Side-chain replacements in a minibinder against an oyster protein

The target was a peptidase C51 domain-containing protein from Ostreidae.

Target sequence: MVYSTITALAVGLCFIAQSFAVTKDDIYNEAKKHVGSTKWKLVGNTYKCNIFVDDVFADVGAKCPQRHPLMFWKASPIGANEWGNSNSEYVLRTKCYTHISSVSSKQRGDVIAFPSTSGSGHVGIVSYGNQYISAGDKTVDEKAIPSGKPTTVWRYNYNKQGC

Starting binder sequence: MTRYEKIANFILAVNKYGMSQPMSPEVFAKFDDIAEKLDDLYFEALKYEDDEEAFKKYEKQIKKLLKQAFKLLGLPVKEVDEFFEEIN

Modelled complex:
């Protein structure tokens, strides 16, 4: 084989990254501390609920689905409607999430999404008391999980190697 | 290491090298576009990991884009051919 800078880099890129295991309380506590924050407020018609979820997971060192994961220089978080797809290739290809088939089986720290055929959908983090935390139009809030609408729940694969 | 993993690692190495280089805004825009197409193609190809004929069609397109990236980055395009020959 003829070596080049790129070929040598591909062969020489071997490192072991050690990370602490993410817990559901890590995710919940990170989301909860932002309640009241305006960091993710609506700007124009750009809703940021999916960015809030991505930021929460990134801040605790967890993997969050990206549309372009090999483009490491920019975030490409999936939208709320994609989180709302229980067969999402973007979520499943991470290998770090398990679909929870019943909303009644939700646990704090789960991702909860409400897909919409007419809009952007909505996504947040399951809390206590049948509530969830999400970026609303003005602030991150904690409010009741709505009933009677399409809902998708994903659980992070805690303690799984590579997650 | 599977063939798919070797290709992903090669794409990632090209991306890491490219992002380590100073680029004009025009060159960066071309690099970013190639990287996006490579990412899309790789993950589409991954859906056909059990269908060698379908995968080979995607592999040909991935190889073509990698050659464009090498040319843009001033790297010897021949080495893309050598990589794919080595992983065969």
């Amino acid at each position: 084989m003829v070596y080049s800078t790129i070929t040598a880099l591909a062969v020489g890129l071997c490192f072991i990254a050690q990370s602490f295991a993410v817990t559901k309380d890590d995710i919940y506590n990170e989301a909860k501390k932002h309640v009241g924050s305006t960091k993710w407020k609506l700007v124009g018609n750009t809703y940021k609920c999916n960015i809030f979820v991505d930021d929460v997971f990134a801040d605790v060192g967890a993997k969050c689905p990206q549309r372009h994961p090999l483009m490491f220089w920019k975030a490409s978080p999936i939208g709320a409607n994609e989180w709302g797809n229980s067969n999402s290739e973007y979520v499943l290809r991470t290998k770090c999430y398990t679909h929870i088939s019943s909303v009644s089986s939700k646990q704090r720290g789960d991702v909860i999404a409400f897909p919409s055929t007419s809009g952007s959908g909505h996504v947040g983090i399951v809390s206590y008391g049948n509530q969830y935390i999400s970026a609303g139009d003005k602030t991150v809030d904690e409010k009741a999980i709505p009933s009677g609408k399409p809902t998708t729940v994903w659980r992070y694969n805690y303690n799984k190697q590579g997650c | 290491m599977t063939r798919y993993e070797k290709i992903a690692n090669f794409i990632l190495a090209v991306n890491k090298y490219g992002m380590s280089q100073p680029m004009s805004p025009e060159v960066f825009a071309k690099f970013d576009d190639i990287a996006e197409k490579l990412d899309d193609l790789y993950f589409e190809a991954l859906k056909y990991e059990d269908d060698e004929e379908a995968f080979k069609k995607y592999e040909k397109q991935i190889k073509k884009l990698l050659k464009q990236a090498f040319k843009l980055l001033g790297l010897p395009v021949k080495e893309v051919d050598e990589f794919f020959e080595e992983i065969n």

All structures and outcomes described here were computed rather than measured.

The first mutant changed binder valine 14 to isoleucine and isoleucine 62 to phenylalanine. Val14 only grazed target Ile6, and Ile62 had no lasting target contact. Together, the replacements increased the predicted affinity. Ile14 now packed against target Ile6, and binder Tyr42 met target Leu70. The extra carbon at position 14 may have filled a small gap, although its effect was not separated from that of Phe62. This mutant became the template, the design on which further replacements were made.

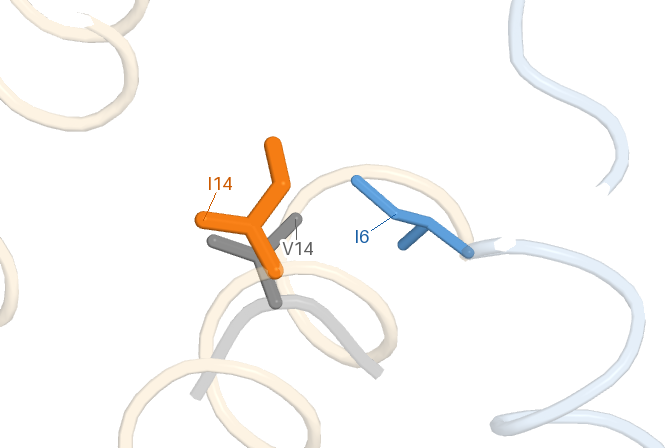
Valine 14 to isoleucine beside target Ile6, with the old side chain gray, the new one orange and the target blue. Throughout, dashed lines are the polar contacts of just the one model drawn; the text counts only contacts that most of the models share.

The next mutant changed isoleucine 14 to valine, phenylalanine 28 to tyrosine and phenylalanine 83 to tryptophan. Ile14 had rested on target Ile6 and Phe28 on target Trp73, while Phe83 made no persistent contact. As modeled, the set appeared to leave binding essentially unaffected, and the template was kept. Val14 and Trp83 only brushed target Ile6 and Thr7, respectively. Tyr28 gained a hydrogen bond to target Trp73 while binder Asp32 lost its own, suggesting an even exchange.

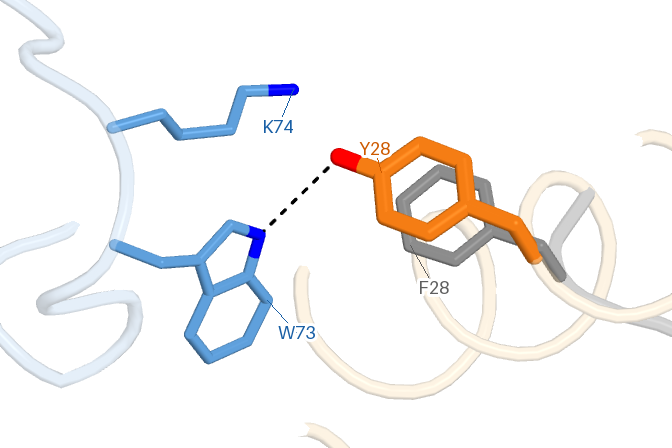
Phenylalanine 28 to tyrosine, with target Trp73 and Lys74.

Aspartate 39 to glutamate was tried alone. Asp39, in the second helix, lay against target His68 and Leu70 and hydrogen-bonded to the Leu70 backbone. The replacement improved predicted binding and entered the template. Glu39 kept those contacts, reached target Met71 and hydrogen-bonded to target His68, which lost its contacts with binder Glu36 and Asp40. Binder Glu49 also gained a salt bridge to target Lys95. One more methylene probably let the same acidic group fit this target loop more closely.

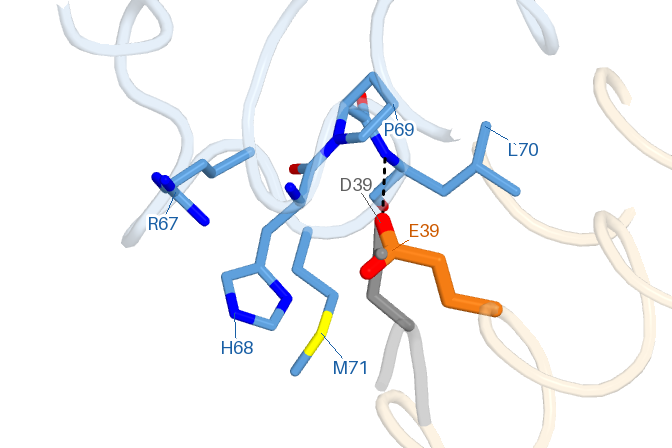
Aspartate 39 to glutamate, with target Arg67 through Met71.

Methionine 19 to isoleucine altered a first-helix residue lying against target Phe72 and Trp73. Against the template, the mutant was predicted to be about as good a binder, and it was not adopted. Ile19 touched both rings too, so either hydrophobic side chain seemed adequate there.

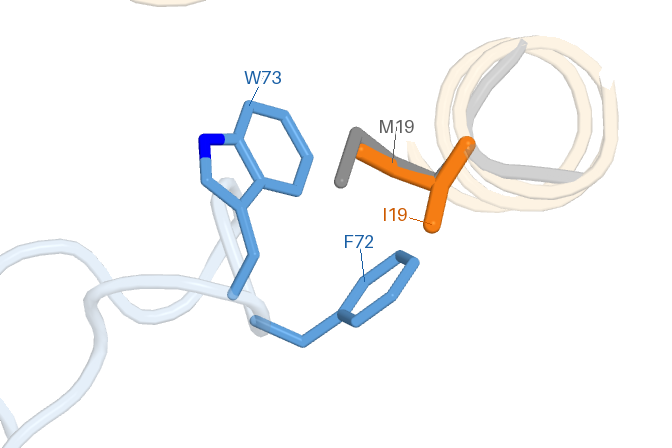
Methionine 19 to isoleucine beside target Phe72 and Trp73, with the old binder laid onto the new pose.

Asparagine 15 to methionine, glutamate 39 to glutamine and phenylalanine 43 to tyrosine came together. Asn15 and Glu39 both hydrogen-bonded to the backbone of target Leu70 and touched neighboring loop residues, while Phe43 lay on target Pro69 and Arg93. The computed outcome was strongly negative for binding, and the template stayed. No reliable pose emerged from which to read new contacts. Methionine lacks asparagine's amide and glutamine lacks glutamate's charge, so disrupted polar contacts were a plausible cause, but no single replacement could be blamed.

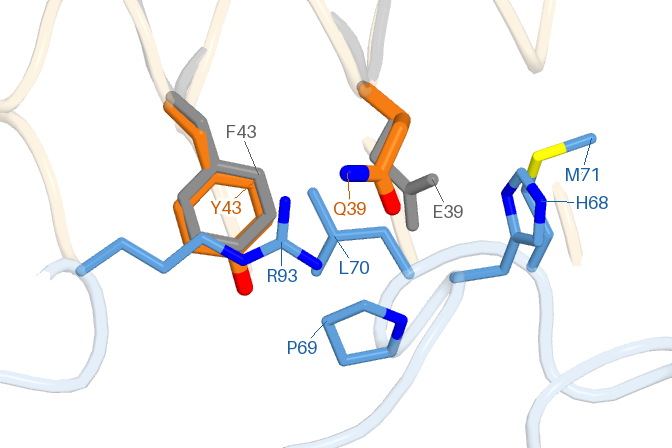
Glutamate 39 to glutamine and phenylalanine 43 to tyrosine, laid onto the earlier pose beside target His68 through Met71 and Arg93.

Phenylalanine 43 to tyrosine was then paired with isoleucine 11 to leucine. Phe43 had touched target Pro69 and Arg93, and Ile11 target Leu70. The pair did not appreciably alter predicted affinity and was left out. Tyr43 kept both partners and added target Leu70, which Leu11 scarcely reached. Elsewhere, the binder gained packing on target Cys14 and His68 but lost its salt bridge to Lys95. Gains and losses may have balanced, and tyrosine now seemed a less likely cause of the preceding decline.

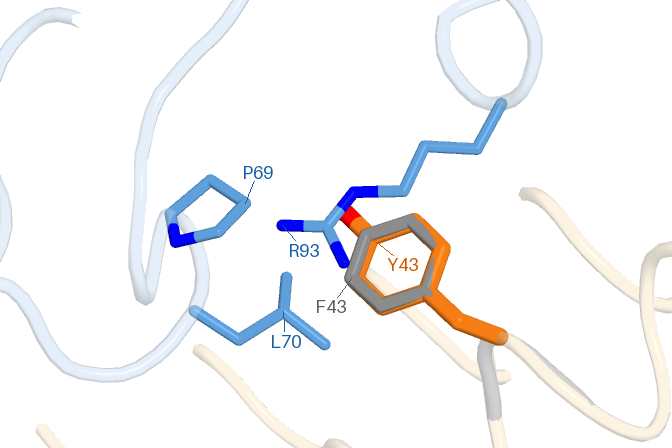
Phenylalanine 43 to tyrosine beside target Pro69, Leu70 and Arg93, with the old binder laid onto the new pose.

Another mutant changed leucine 12 to tyrosine, leucine 46 to lysine and lysine 47 to phenylalanine. Leu12 had contacted target Leu70, Leu46 had rested on target Lys95, and Lys47 had formed a salt bridge with target Glu89. In the model, the set appeared to impair binding severely, and it was discarded. The binder could not be placed with confidence. Possible causes included removal of the charge paired with target Glu89, repulsion from target Lys95 and crowding by the new tyrosine.

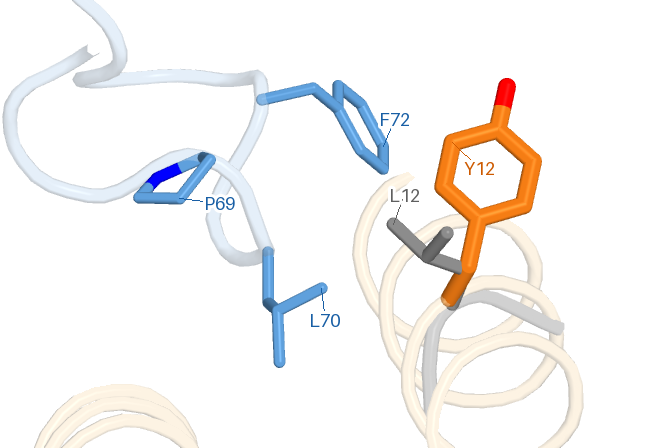
Leucine 12 to tyrosine, laid onto the earlier pose beside target Pro69, Leu70 and Phe72.

Binder leucine 12 to lysine, proline 22 to glutamate and phenylalanine 70 to valine followed. Of the old residues, only Leu12 had a steady partner in the template, target Leu70. The combination improved predicted binding and became the template. Lys12 still packed on target Leu70, as lysine's hydrocarbon stem allows. Glu22, in a loop, made no lasting contact, and binder Val70 just grazed target Ile6. These contacts did not explain the gain.

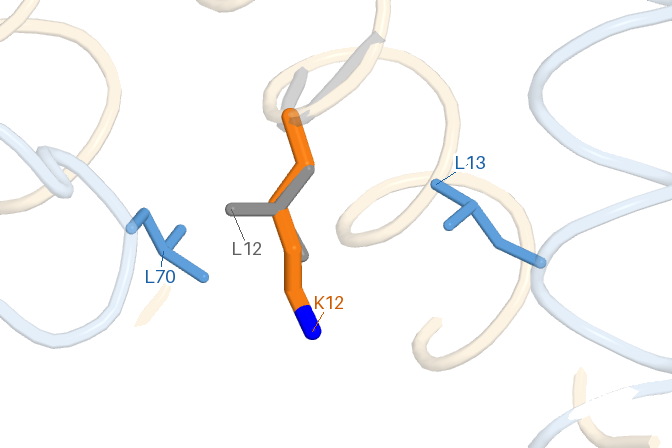
Leucine 12 to lysine beside target Leu13 and Leu70, with the old binder laid onto the new pose.

The next replacements were alanine 13 to glycine, aspartate 32 to glutamate and glutamate 39 to aspartate. Ala13 had touched target Leu9, Asp32 had bonded to target Trp73 and Lys74, and Glu39 had engaged target His68, Leu70 and Met71. The mutant was predicted to be a far poorer binder than the template, which was retained. Glu32 preserved its polar contacts, but Asp39 lost target Met71 and ceded the His68 hydrogen bond to binder Asp40. Gly13 lost target Leu9, and binder Phe10 and Ile14 came away from target Ile6. Glycine, which favors helices poorly, may have loosened the first helix while the shorter acid weakened the hold on the loop.

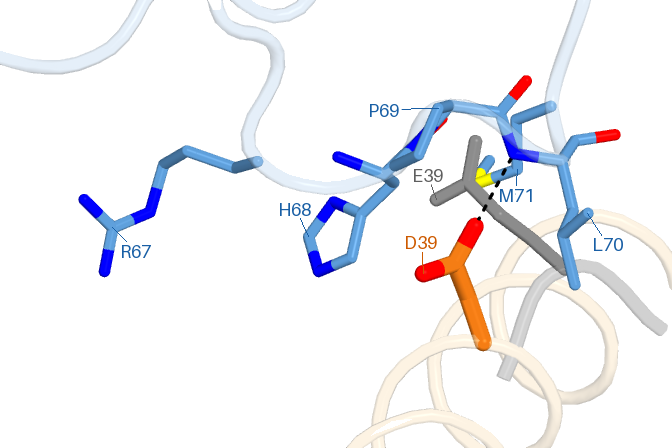
Glutamate 39 to aspartate, with target Arg67 through Met71.

Binder tyrosine 42 to phenylalanine, valine 70 to methionine and glutamate 79 to histidine were tried together. The old residues had touched target Leu70, Ile6 (faintly) and Ser4, respectively. The computed outcome was roughly flat for binding, so the template stood. Phe42 still met target Leu70, suggesting that the hydroxyl was dispensable. Met70 and His79 found no steady partners, and binder Met1, Phe10 and Ala13 lost contact with the target's N-terminal helix, which apparently tolerated some loosening.

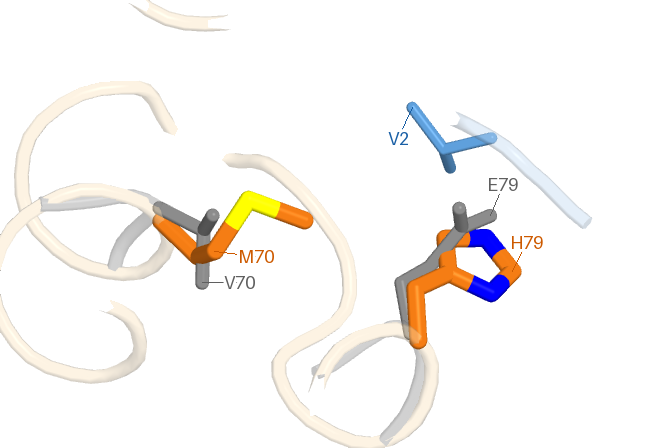
Glutamate 79 to histidine and valine 70 to methionine, with target Val2 drawn and the old binder laid onto the new pose.

A further mutant changed asparagine 9 to tryptophan, phenylalanine 43 to glutamate and glutamate 79 to leucine. Asn9 had lain against target Ala10, Phe43 against target Pro69 and Arg93, and Glu79 against target Ser4. The replacements greatly decreased predicted affinity and were dropped. The pose shifted, Trp9 and Leu79 made no stable contacts, and other packing on the target's N-terminal helix was lost. Glu43 formed a salt bridge with target Arg93 but left Pro69. The charge pair may have been a poor substitute for an aromatic face, or the bulky tryptophan may have displaced the binder.

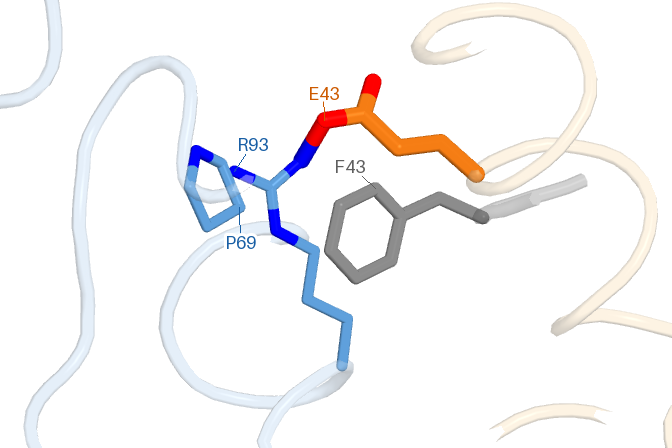
Phenylalanine 43 to glutamate, with target Pro69 and Arg93.

Aspartate 32 to glutamate was next combined with valine 70 to tyrosine. Asp32 had made a hydrogen bond to target Trp73 and a salt bridge to target Lys74, while binder Val70 had skimmed target Ile6. Modeled binding appeared largely unaffected, and the template was kept. Glu32 retained the hydrogen bond without the salt bridge. Binder Tyr70 hydrogen-bonded to target Thr7, perhaps offsetting that loss and the reduced packing on target Ile6 and Leu9.

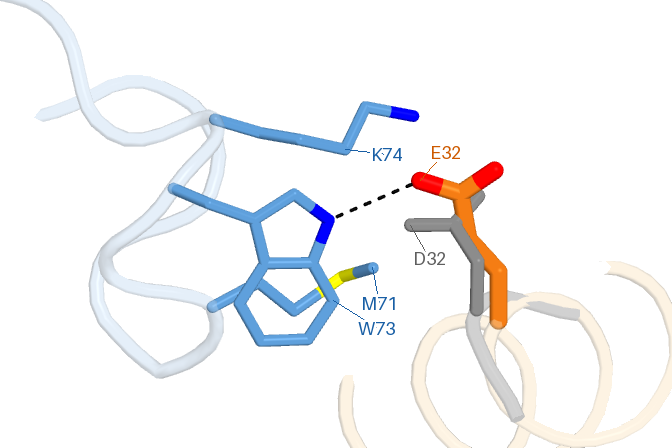
Aspartate 32 to glutamate, with target Met71, Trp73 and Lys74.

Lysine 12 to leucine was joined with aspartate 32 to glutamate and glutamate 39 to aspartate. Lys12 had touched target Leu70, Asp32 target Trp73 and Lys74, and Glu39 target His68, Leu70 and Met71. The combination worsened predicted binding and was not carried forward. Leu12 and Glu32 kept their partners, but Asp39 again lacked the contact with target Met71 and the hydrogen bond to His68. Binder Glu36 also lost its salt bridge to target Lys74. Because lengthening residue 39 alone had helped, shortening it was the likeliest cause. The larger decline when these acids accompanied Gly13 hinted at an added cost of glycine.

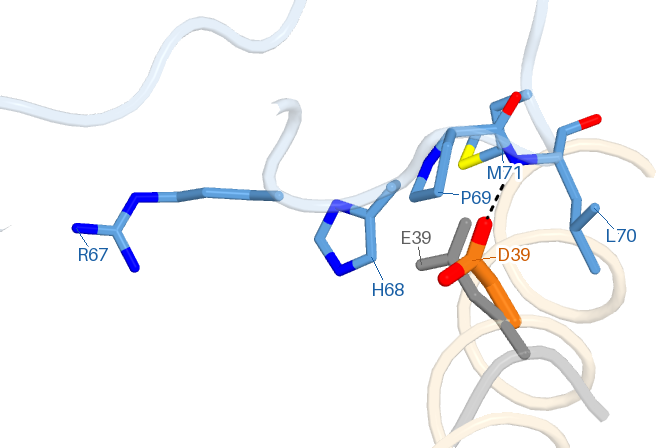
Glutamate 39 to aspartate, beside target His68, Leu70, Met71 and their neighbors.

Lysine 78 to isoleucine altered a fourth-helix residue with no persistent target contact. The binder was predicted to be essentially unchanged, and the template remained. Ile78 found no partner either, consistent with a position outside the interface.

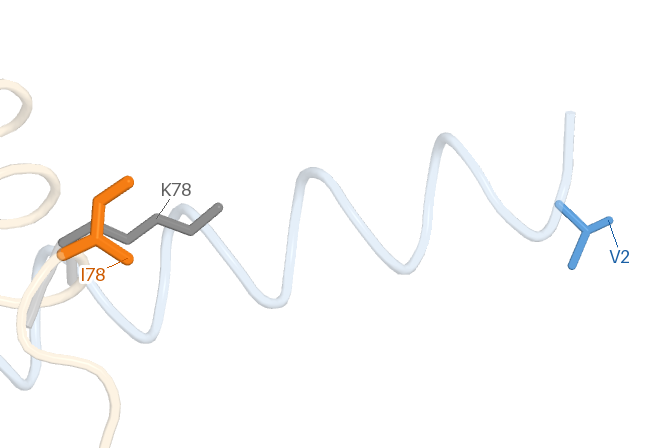
Lysine 78 to isoleucine, with target Val2.

Glutamate 86 to histidine replaced a residue of the same helix that only brushed target Thr7. The computed outcome was about flat for binding, and the replacement was not kept. His86 made no steady contact, and binder Lys47 lost its salt bridge to target Glu89, suggesting that neither interaction was essential.

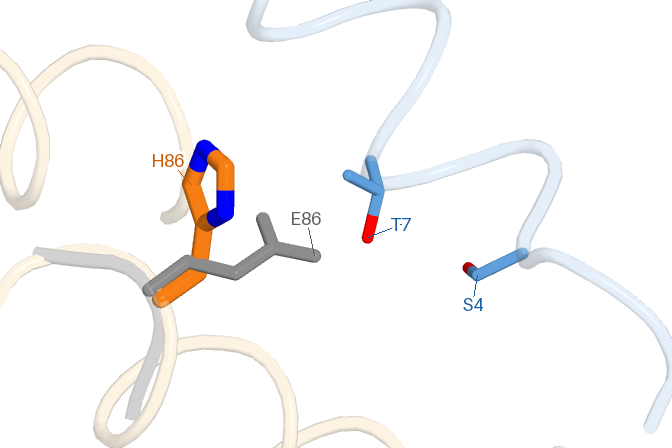
Glutamate 86 to histidine, with target Ser4 and Thr7.

The best design was therefore the eighth mutant, which differed from the start in carrying Lys12, Ile14, Glu22, Glu39, Phe62 and Val70. It was predicted to bind far better than the starting binder, with a confidently modeled interface.

Final binder sequence: MTRYEKIANFIKAINKYGMSQEMSPEVFAKFDDIAEKLEDLYFEALKYEDDEEAFKKYEKQFKKLLKQAVKLLGLPVKEVDEFFEEIN

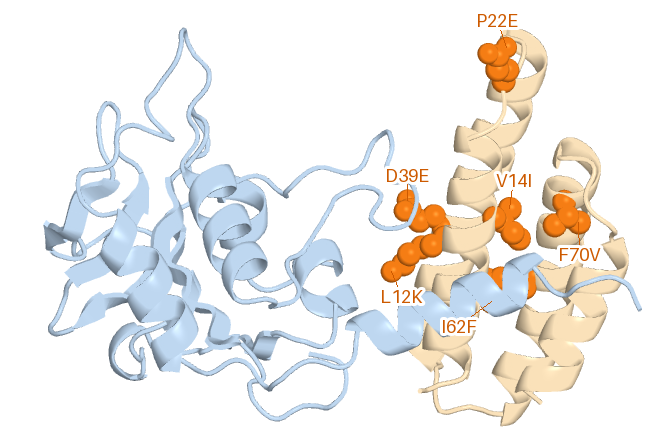
The final complex, with the target pale blue, the binder pale orange and side chains that differ from the start as orange spheres.

The predictions favored a binder that held the target loop from His68 to Lys74 with both polar and hydrophobic groups. The clearest preference was for glutamate over aspartate at binder position 39, accompanied by Asn15 bonding to the target backbone and an acid at 32 facing target Trp73 and Lys74. Around them lay hydrophobic side chains at binder positions 11, 19, 31 and 35 and aromatic rings at 42 and 43, with conservative exchanges tolerated at 11, 19, 42 and 43. Binder Phe10, Ala13, Ile14 and Leu75 covered a second hydrophobic patch at target Ile6 and Leu9, whereas replacements at 78 and 86 offered little.

The predictions disfavored shortening binder Glu39. They also disfavored mutants that neutralized it while removing Asn15, put glycine at 13, combined tryptophan at 9 with an acid at 43, or combined tyrosine at 12 with lysine at 46 and phenylalanine at 47. Those warnings came from grouped replacements and applied most securely to the full combinations tried.